Editing a minibinder against a Thermoleophilaceae PH domain-containing protein

The target was a PH domain-containing protein from Thermoleophilaceae bacterium.

Target sequence: MDTRTVLGELGDLVEESEEVLDMAAGINAGHDGVIVVTDRRLVFIAPRRKLSLRHDKVTSVEVKGRRLGTRIVVSLPEGRTTFSGIRQRHANDLAELVRERTPAAG

Starting binder sequence: LSERELRRIQRQVFRRYKRLFRRKRRRVERSGGKGESSEDTFSEIRDETKKINAAAEEEIERLA

Folding the sequences together gives this model.
């Protein structure tokens, strides 16, 4: 992953009054990047792929796999997407933060 | 806690995030990418972000 480029993108992405809660390295659609959870959204950033998923559009979040191959599966009304290559502890922490902020959880 | 005070704290937090990300980016640039893993870099950013958040929460509680 081009860490320098990702850090530049991260700096541009965060908005005033948006709280950054957690982050972890991961893979989405074959791109190595970083998963960032804020108080508003889950964001994936890689040099040639960016994805932003508002918590209020997420219908479910599942953590699957083993310690070295853990995945987060995020479901939306229009489909689902998978984040892989995440350490299990980080995947569980990220998923919990998203679930706490989805409408289906409350 | 007034809306004015909350917005001030949020702007301060925002500036601290930006400063942190810029500092880490410059560190990566100076190293030329040698020896530093992206996991280590983002682990450090995660830790520093949590400290920024904790300091903001402390200030909010003090003003409440």
């Amino acid at each position: 992953m081009d860490t320098r480029t990702v850090l530049g993108e991260l700096g541009d992405l965060v908005e005033e009054s948006e709280e950054v809660l957690d982050m972890a390295a991961g893979i989405n659609a074959g791109h190595d990047g970083v998963i960032v959870v804020t108080d508003r959204r889950l964001v994936f950033i890689a040099p040639r792929r960016k994805l932003s998923l508002r918590h209020d559009k997420v219908t479910s979040v599942e953590v699957k796999g083993r310690r070295l191959g853990t995945r987060i599966v995020v479901s939306l009304p229009e489909g689902r997407t998978t984040f892989s290559g995440i350490r299990q502890r980080h995947a569980n922490d990220l998923a919990e933060l998203v679930r706490e902020r989805t409408p289906a959880a409350g | 806690l007034s809306e004015r005070e909350l917005r001030r704290i949020q702007r301060q937090v925002f500036r601290r995030y930006k400063r942190l990300f810029r500092r880490k980016r410059r560190r990566v640039e100076r190293s030329g990418g040698k020896g530093e893993s992206s996991e280590d870099t983002f682990s450090e950013i995660r830790d520093e972000t949590k400290k920024i958040n904790a300091a903001a929460e402390e200030e909010i509680e003090r003003l409440a």

All structures and changes in binding described here were computed predictions, not measurements.

1. The first edit, K50→H, replaced a lysine on the binder's second helix that formed a salt bridge with target D22. In terms of predicted binding, it was a large step backward from the starting design, which remained the incumbent. The variant could not be placed reliably on the target. Histidine is shorter than lysine and mostly uncharged, so it probably could not maintain the bridge.

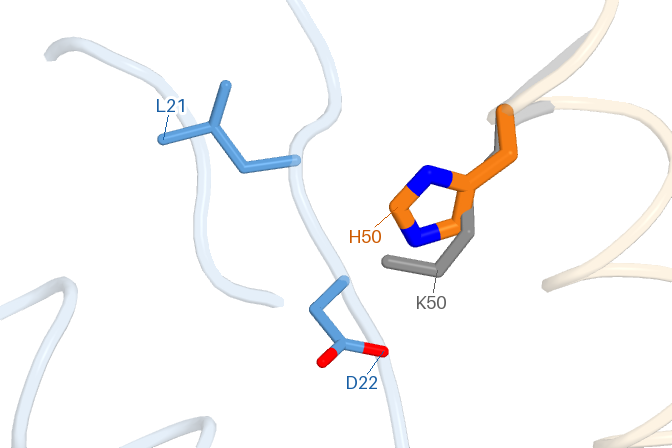
K50→H overlaid on the incumbent's pose, with the old side chain in gray, the new one in orange and target L21 and D22 in blue. These views use one predicted model apiece and draw its polar contacts as dashes; only those that persist from model to model count as bonds in the text.

2. Y17→K and R25→Y changed the first helix. Y17 had touched target E19 and V20, hydrogen-bonding to the latter's backbone, while R25 had rested on target R4, L7 and G8. This variant was predicted to bind far worse. No dependable complex emerged, and the loss of either residue's packing could have been responsible.

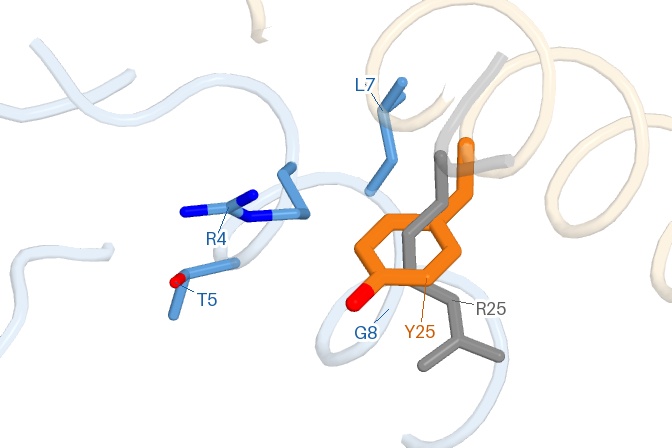
R25→Y beside target R4, T5, L7 and G8.

3. Q12→K added a positive charge at a first-helix position with no consistent target contact. Its modelled effect on binding was negligible, and the incumbent stayed. The lysine found no steady partner either, which likely explained the result, although binder V28 lost its contact with target R4.

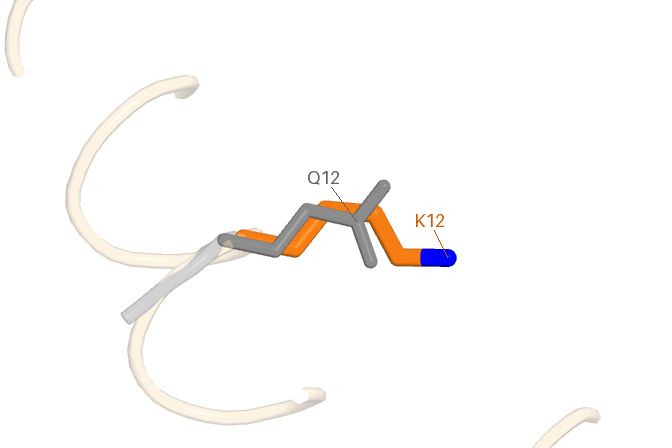
Q12→K, with no target residue near enough to draw.

4. F14→S was paired with K50→H. The first-helix phenylalanine had lain against target V14, E15 and E16, and the lysine had bridged to target D22. The outcome was a large predicted loss of binding, with no trustworthy bound arrangement. Since K50→H had done as much alone, this said little about serine.

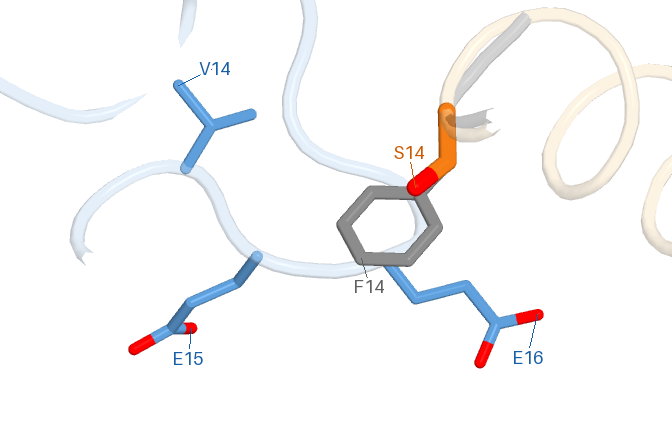
F14→S on the incumbent's pose, near target V14, E15 and E16.

5. F14→L and R46→K replaced the ring lying on target V14 through E16 and a second-helix arginine that touched target M23 and H90 and formed a salt bridge with D22. The pair was computed to be strongly affinity-reducing. The binder's position became uncertain even though hydrophobicity and charge were conserved, suggesting that shape mattered at one or both sites.

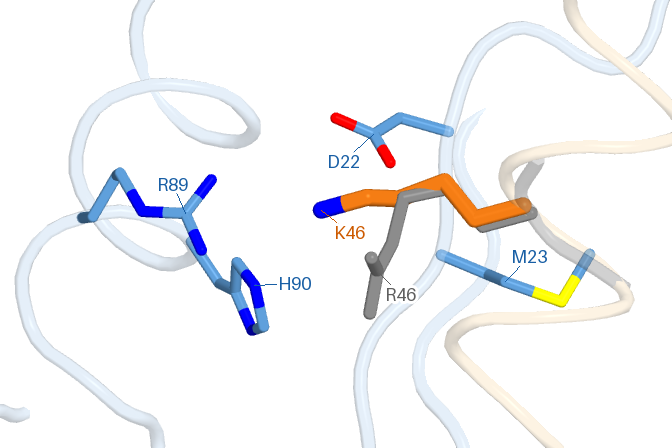
R46→K on the incumbent's pose, near target D22, M23, R89 and H90.

6. V28→D put an acid in place of a first-helix valine that sat against target T3 and R4. For predicted binding, it fell far behind the incumbent. No convincing complex formed in the model, despite the nearby target arginine. Stripping water from a carboxylate may have cost more than any charge pairing could repay.

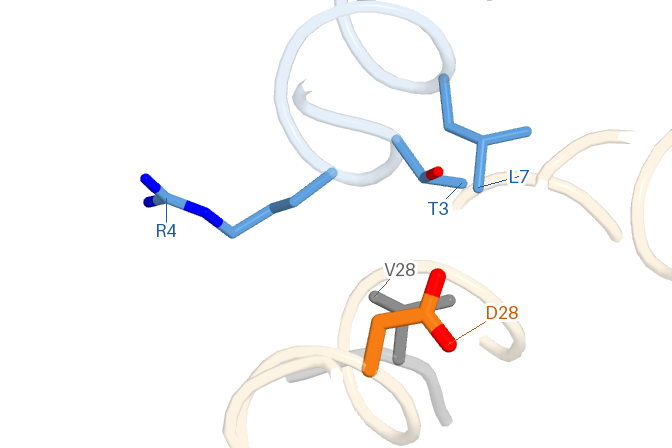
V28→D on the incumbent's pose, near target T3, R4 and L7.

7. R46→M changed only the arginine that met target D22, M23 and H90. The variant was expected to bind much more weakly, and its placement was unresolved. Methionine is long and flexible but cannot form a salt bridge, so the arginine's charged tip was probably important.

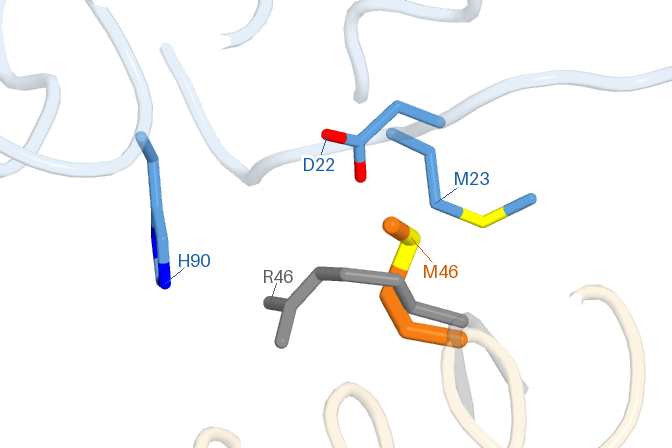
R46→M on the incumbent's pose, near target D22, M23 and H90.

8. Q10→F introduced an aromatic ring where a first-helix glutamine had only grazed target S17. The prediction was strongly unfavorable, with no reliable binding geometry. So faint an original contact did not explain so large an effect.

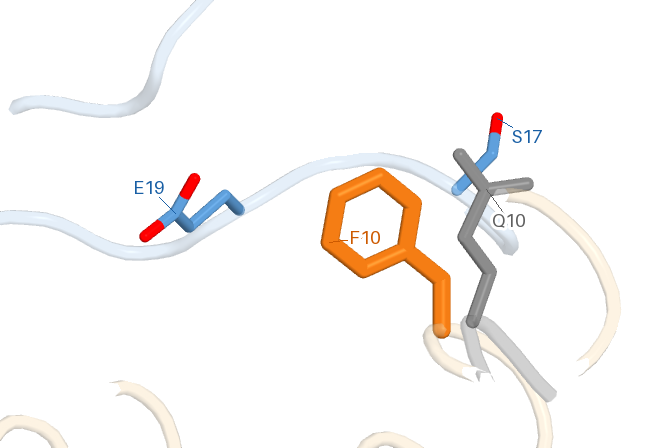
Q10→F on the incumbent's pose, near target S17 and E19.

9. N53→L replaced a second-helix asparagine that touched target E19 and hydrogen-bonded to the backbone of target V20. The result was a steep loss of predicted binding, and the model offered no credible docking. Leucine is similar in size but lacks the amide, which pointed to the hydrogen bond as the likely missing piece.

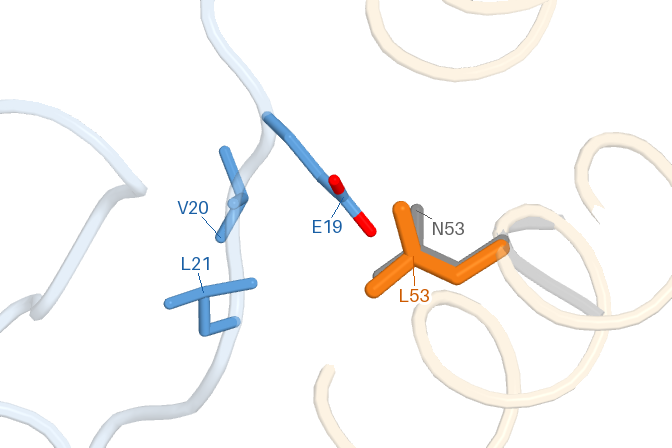
N53→L on the incumbent's pose, near target E19, V20 and L21.

10. I45→V and R46→I altered neighbors on the second helix. I45 had contacted target L7 and M23, and R46 had engaged target D22, M23 and H90. Together, the edits were predicted to reduce affinity sharply. New contacts could not be assigned. Losing the arginine was plausibly enough, leaving the valine's effect unknown.

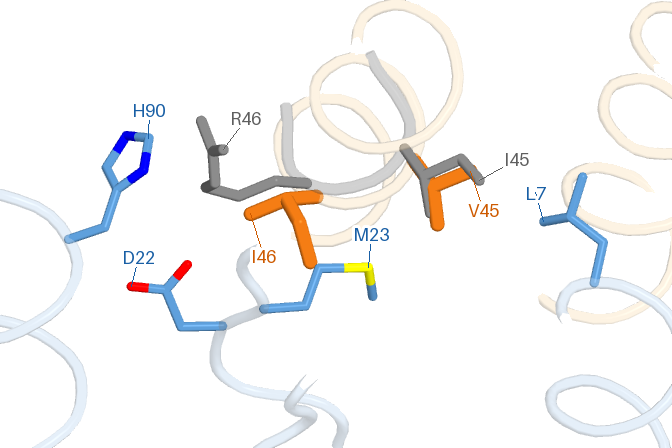
R46→I and I45→V on the incumbent's pose, near target L7, D22, M23 and H90.

11. F14→E exchanged the ring resting on target V14, E15 and E16 for a carboxylate. In modelled binding, this was a major setback relative to the incumbent. The variant had no well-defined position, perhaps because this glutamate-rich target loop repelled another acid.

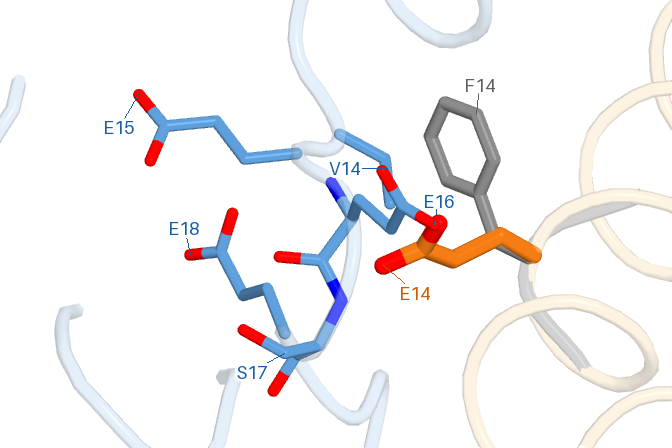
F14→E on the incumbent's pose, near target V14 through E18.

12. R11→H and F21→R changed first-helix residues that had leaned on target E16 and L10, respectively. The variant bound far worse in the prediction, which yielded no dependable structure for the complex. Removing a positive charge beside a glutamate or adding one beside a leucine could each have hurt.

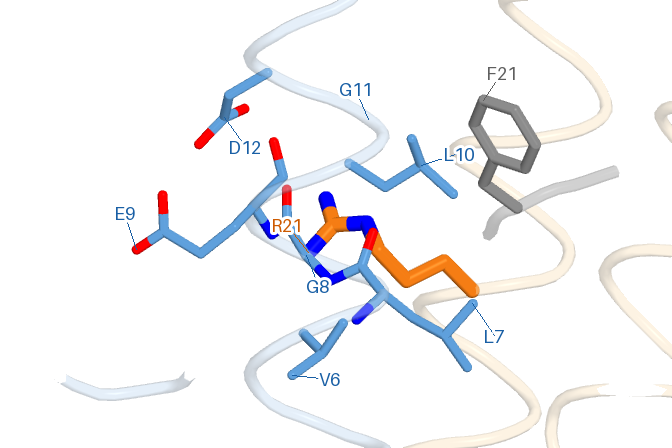
F21→R on the incumbent's pose, near target V6 through D12.

13. F21→Y and K24→R came together on the first helix, where F21 had touched target L10 and K24 had brushed target L7. The predicted effect was favorable, and the variant became the incumbent with both edits. Y21 reached target G11 as well as L10, while R24 still only brushed L7. Binder Y17 lost contact with target E19, and binder V28 with target R4. Keeping a ring probably preserved the packing on L10, but neither edit could be credited alone.

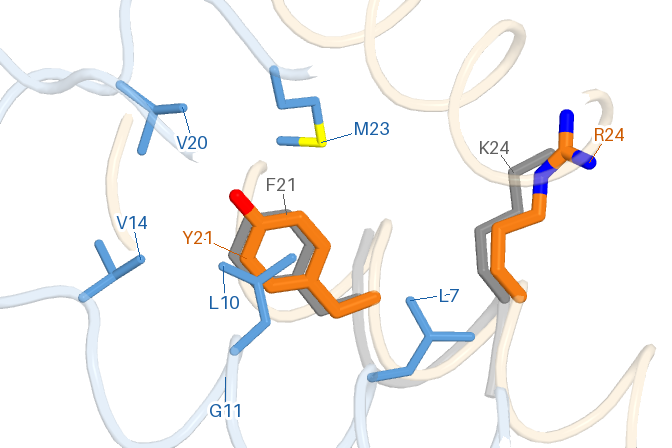
F21→Y and K24→R with target L7, L10, G11, V14, V20 and M23.

14. S43→D placed an acid on the second helix, where serine had lacked a steady target partner. The outcome was a predicted gain in binding, and the edit was carried into a new incumbent. D43 formed salt bridges with target R87 and R89, and both touched and hydrogen-bonded to target H90. Binder D40 also gained a bridge to target R87, and binder N53 a contact with target E19. The aspartate likely supplied the opposite charge to an underused basic patch.

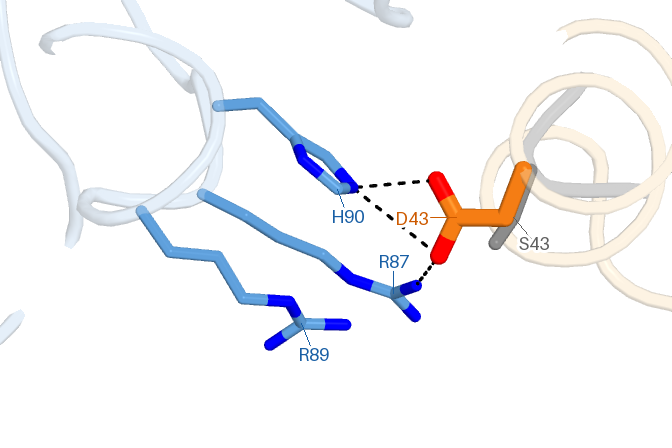
S43→D with target R87, R89 and H90.

15. V28→E and D40→Y replaced the valine against target T3 and the second-helix aspartate bridging to target R87. The combination was modelled as severely affinity-reducing, and its binding mode was unclear. An acid at position 28 echoed V28→D, but removing the salt bridge could also have contributed.

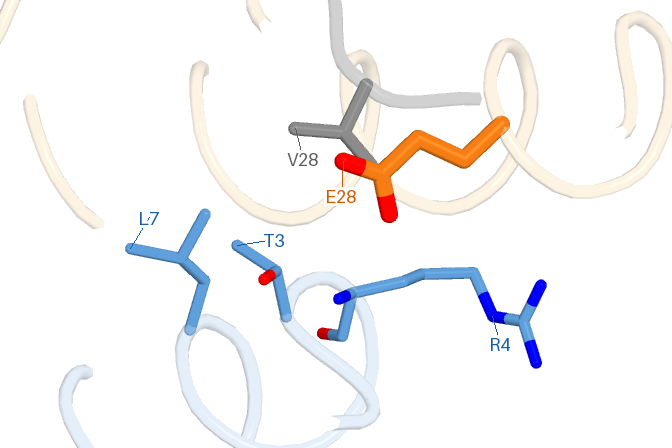
V28→E on the incumbent's pose, near target T3, R4 and L7.

16. Y21→F and S38→A each removed a hydroxyl. Y21 had contacted target L10 and G11, and S38, on the second helix, target M1. In predicted binding, this was neither a gain nor a loss, so the incumbent stood. F21 kept only the L10 contact, A38 skimmed target M1 and T3, and binder I45 picked up target L7. Neither hydroxyl appeared essential.

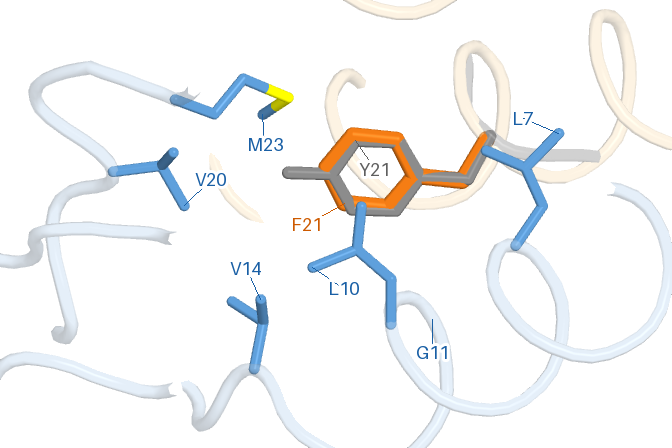
Y21→F with target L7, L10, G11, V14, V20 and M23.

17. Y21→F alone reverted the tyrosine lying against target L10 and G11. The variant was predicted to bind about equally, and the incumbent was retained. F21 touched target L10 and M23, and binder I45 again gained target L7. Either ring seemed adequate here, hinting that K24→R had contributed to the earlier gain, though it was never tested alone.

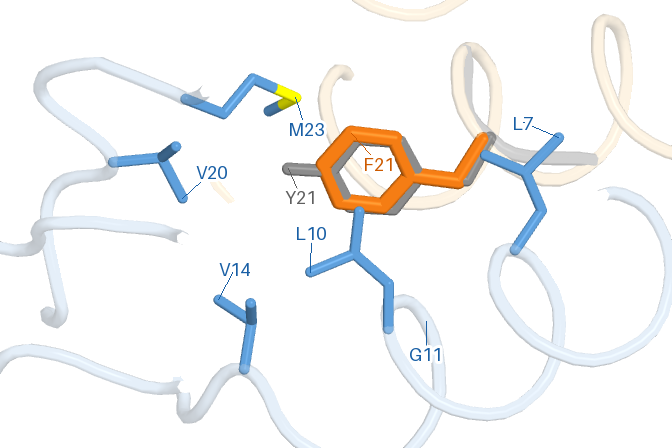
Y21→F among target L7, L10, G11, V14, V20 and M23.

18. Q10→K and F14→T replaced the glutamine now resting on target S17 and the ring on target V14, E15 and E16. The outcome was no real change in predicted binding, and neither edit was kept. K10 still touched target S17, while T14 met target E16 and hydrogen-bonded to the S17 backbone. Binder R11 gained a salt bridge with target E16 and binder K18 a hydrogen bond to target V14's backbone, while binder N53 lost target E19. The new polar contacts may have offset the missing ring.

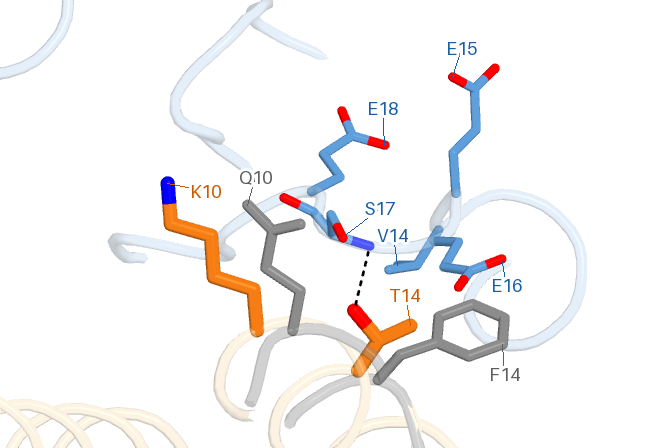
F14→T and Q10→K with target V14 through E18.

The best design overall was variant 14, which carried F21→Y, K24→R and S43→D. It was predicted to bind better than the start, with a confidently modelled interface.

Final binder sequence: LSERELRRIQRQVFRRYKRLYRRRRRRVERSGGKGESSEDTFDEIRDETKKINAAAEEEIERLA

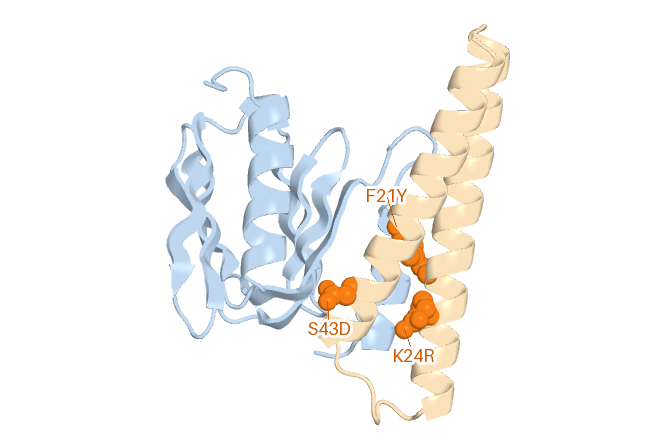
The final complex, with the target in pale blue, the binder in pale orange and the side chains that differ from the start as orange spheres.

On the binder's second helix, the predictions favored matching the target's charges. Aspartate at 43, facing target R87, R89 and H90, gave the only gain traceable to a single edit, and binder D40 engaged the same patch. Position 46 favored arginine, which bridged to target D22 and D93 in the final model, and position 53 favored an amide able to bond to target V20's backbone. Lysine was preferred to histidine at 50, although its salt bridge was absent from the final interface. Binder F42 packed against target M1, T3, L7 and V34 but was never varied.

On the first helix, the predictions favored an aromatic ring at 21 against target L10, accompanied by arginine at 24, and an uncharged valine at 28. Position 14 accepted phenylalanine, or threonine alongside K10. They argued against acids at 14 or 28, phenylalanine at 10, and trading the polar groups at 46 or 53 for hydrophobic ones.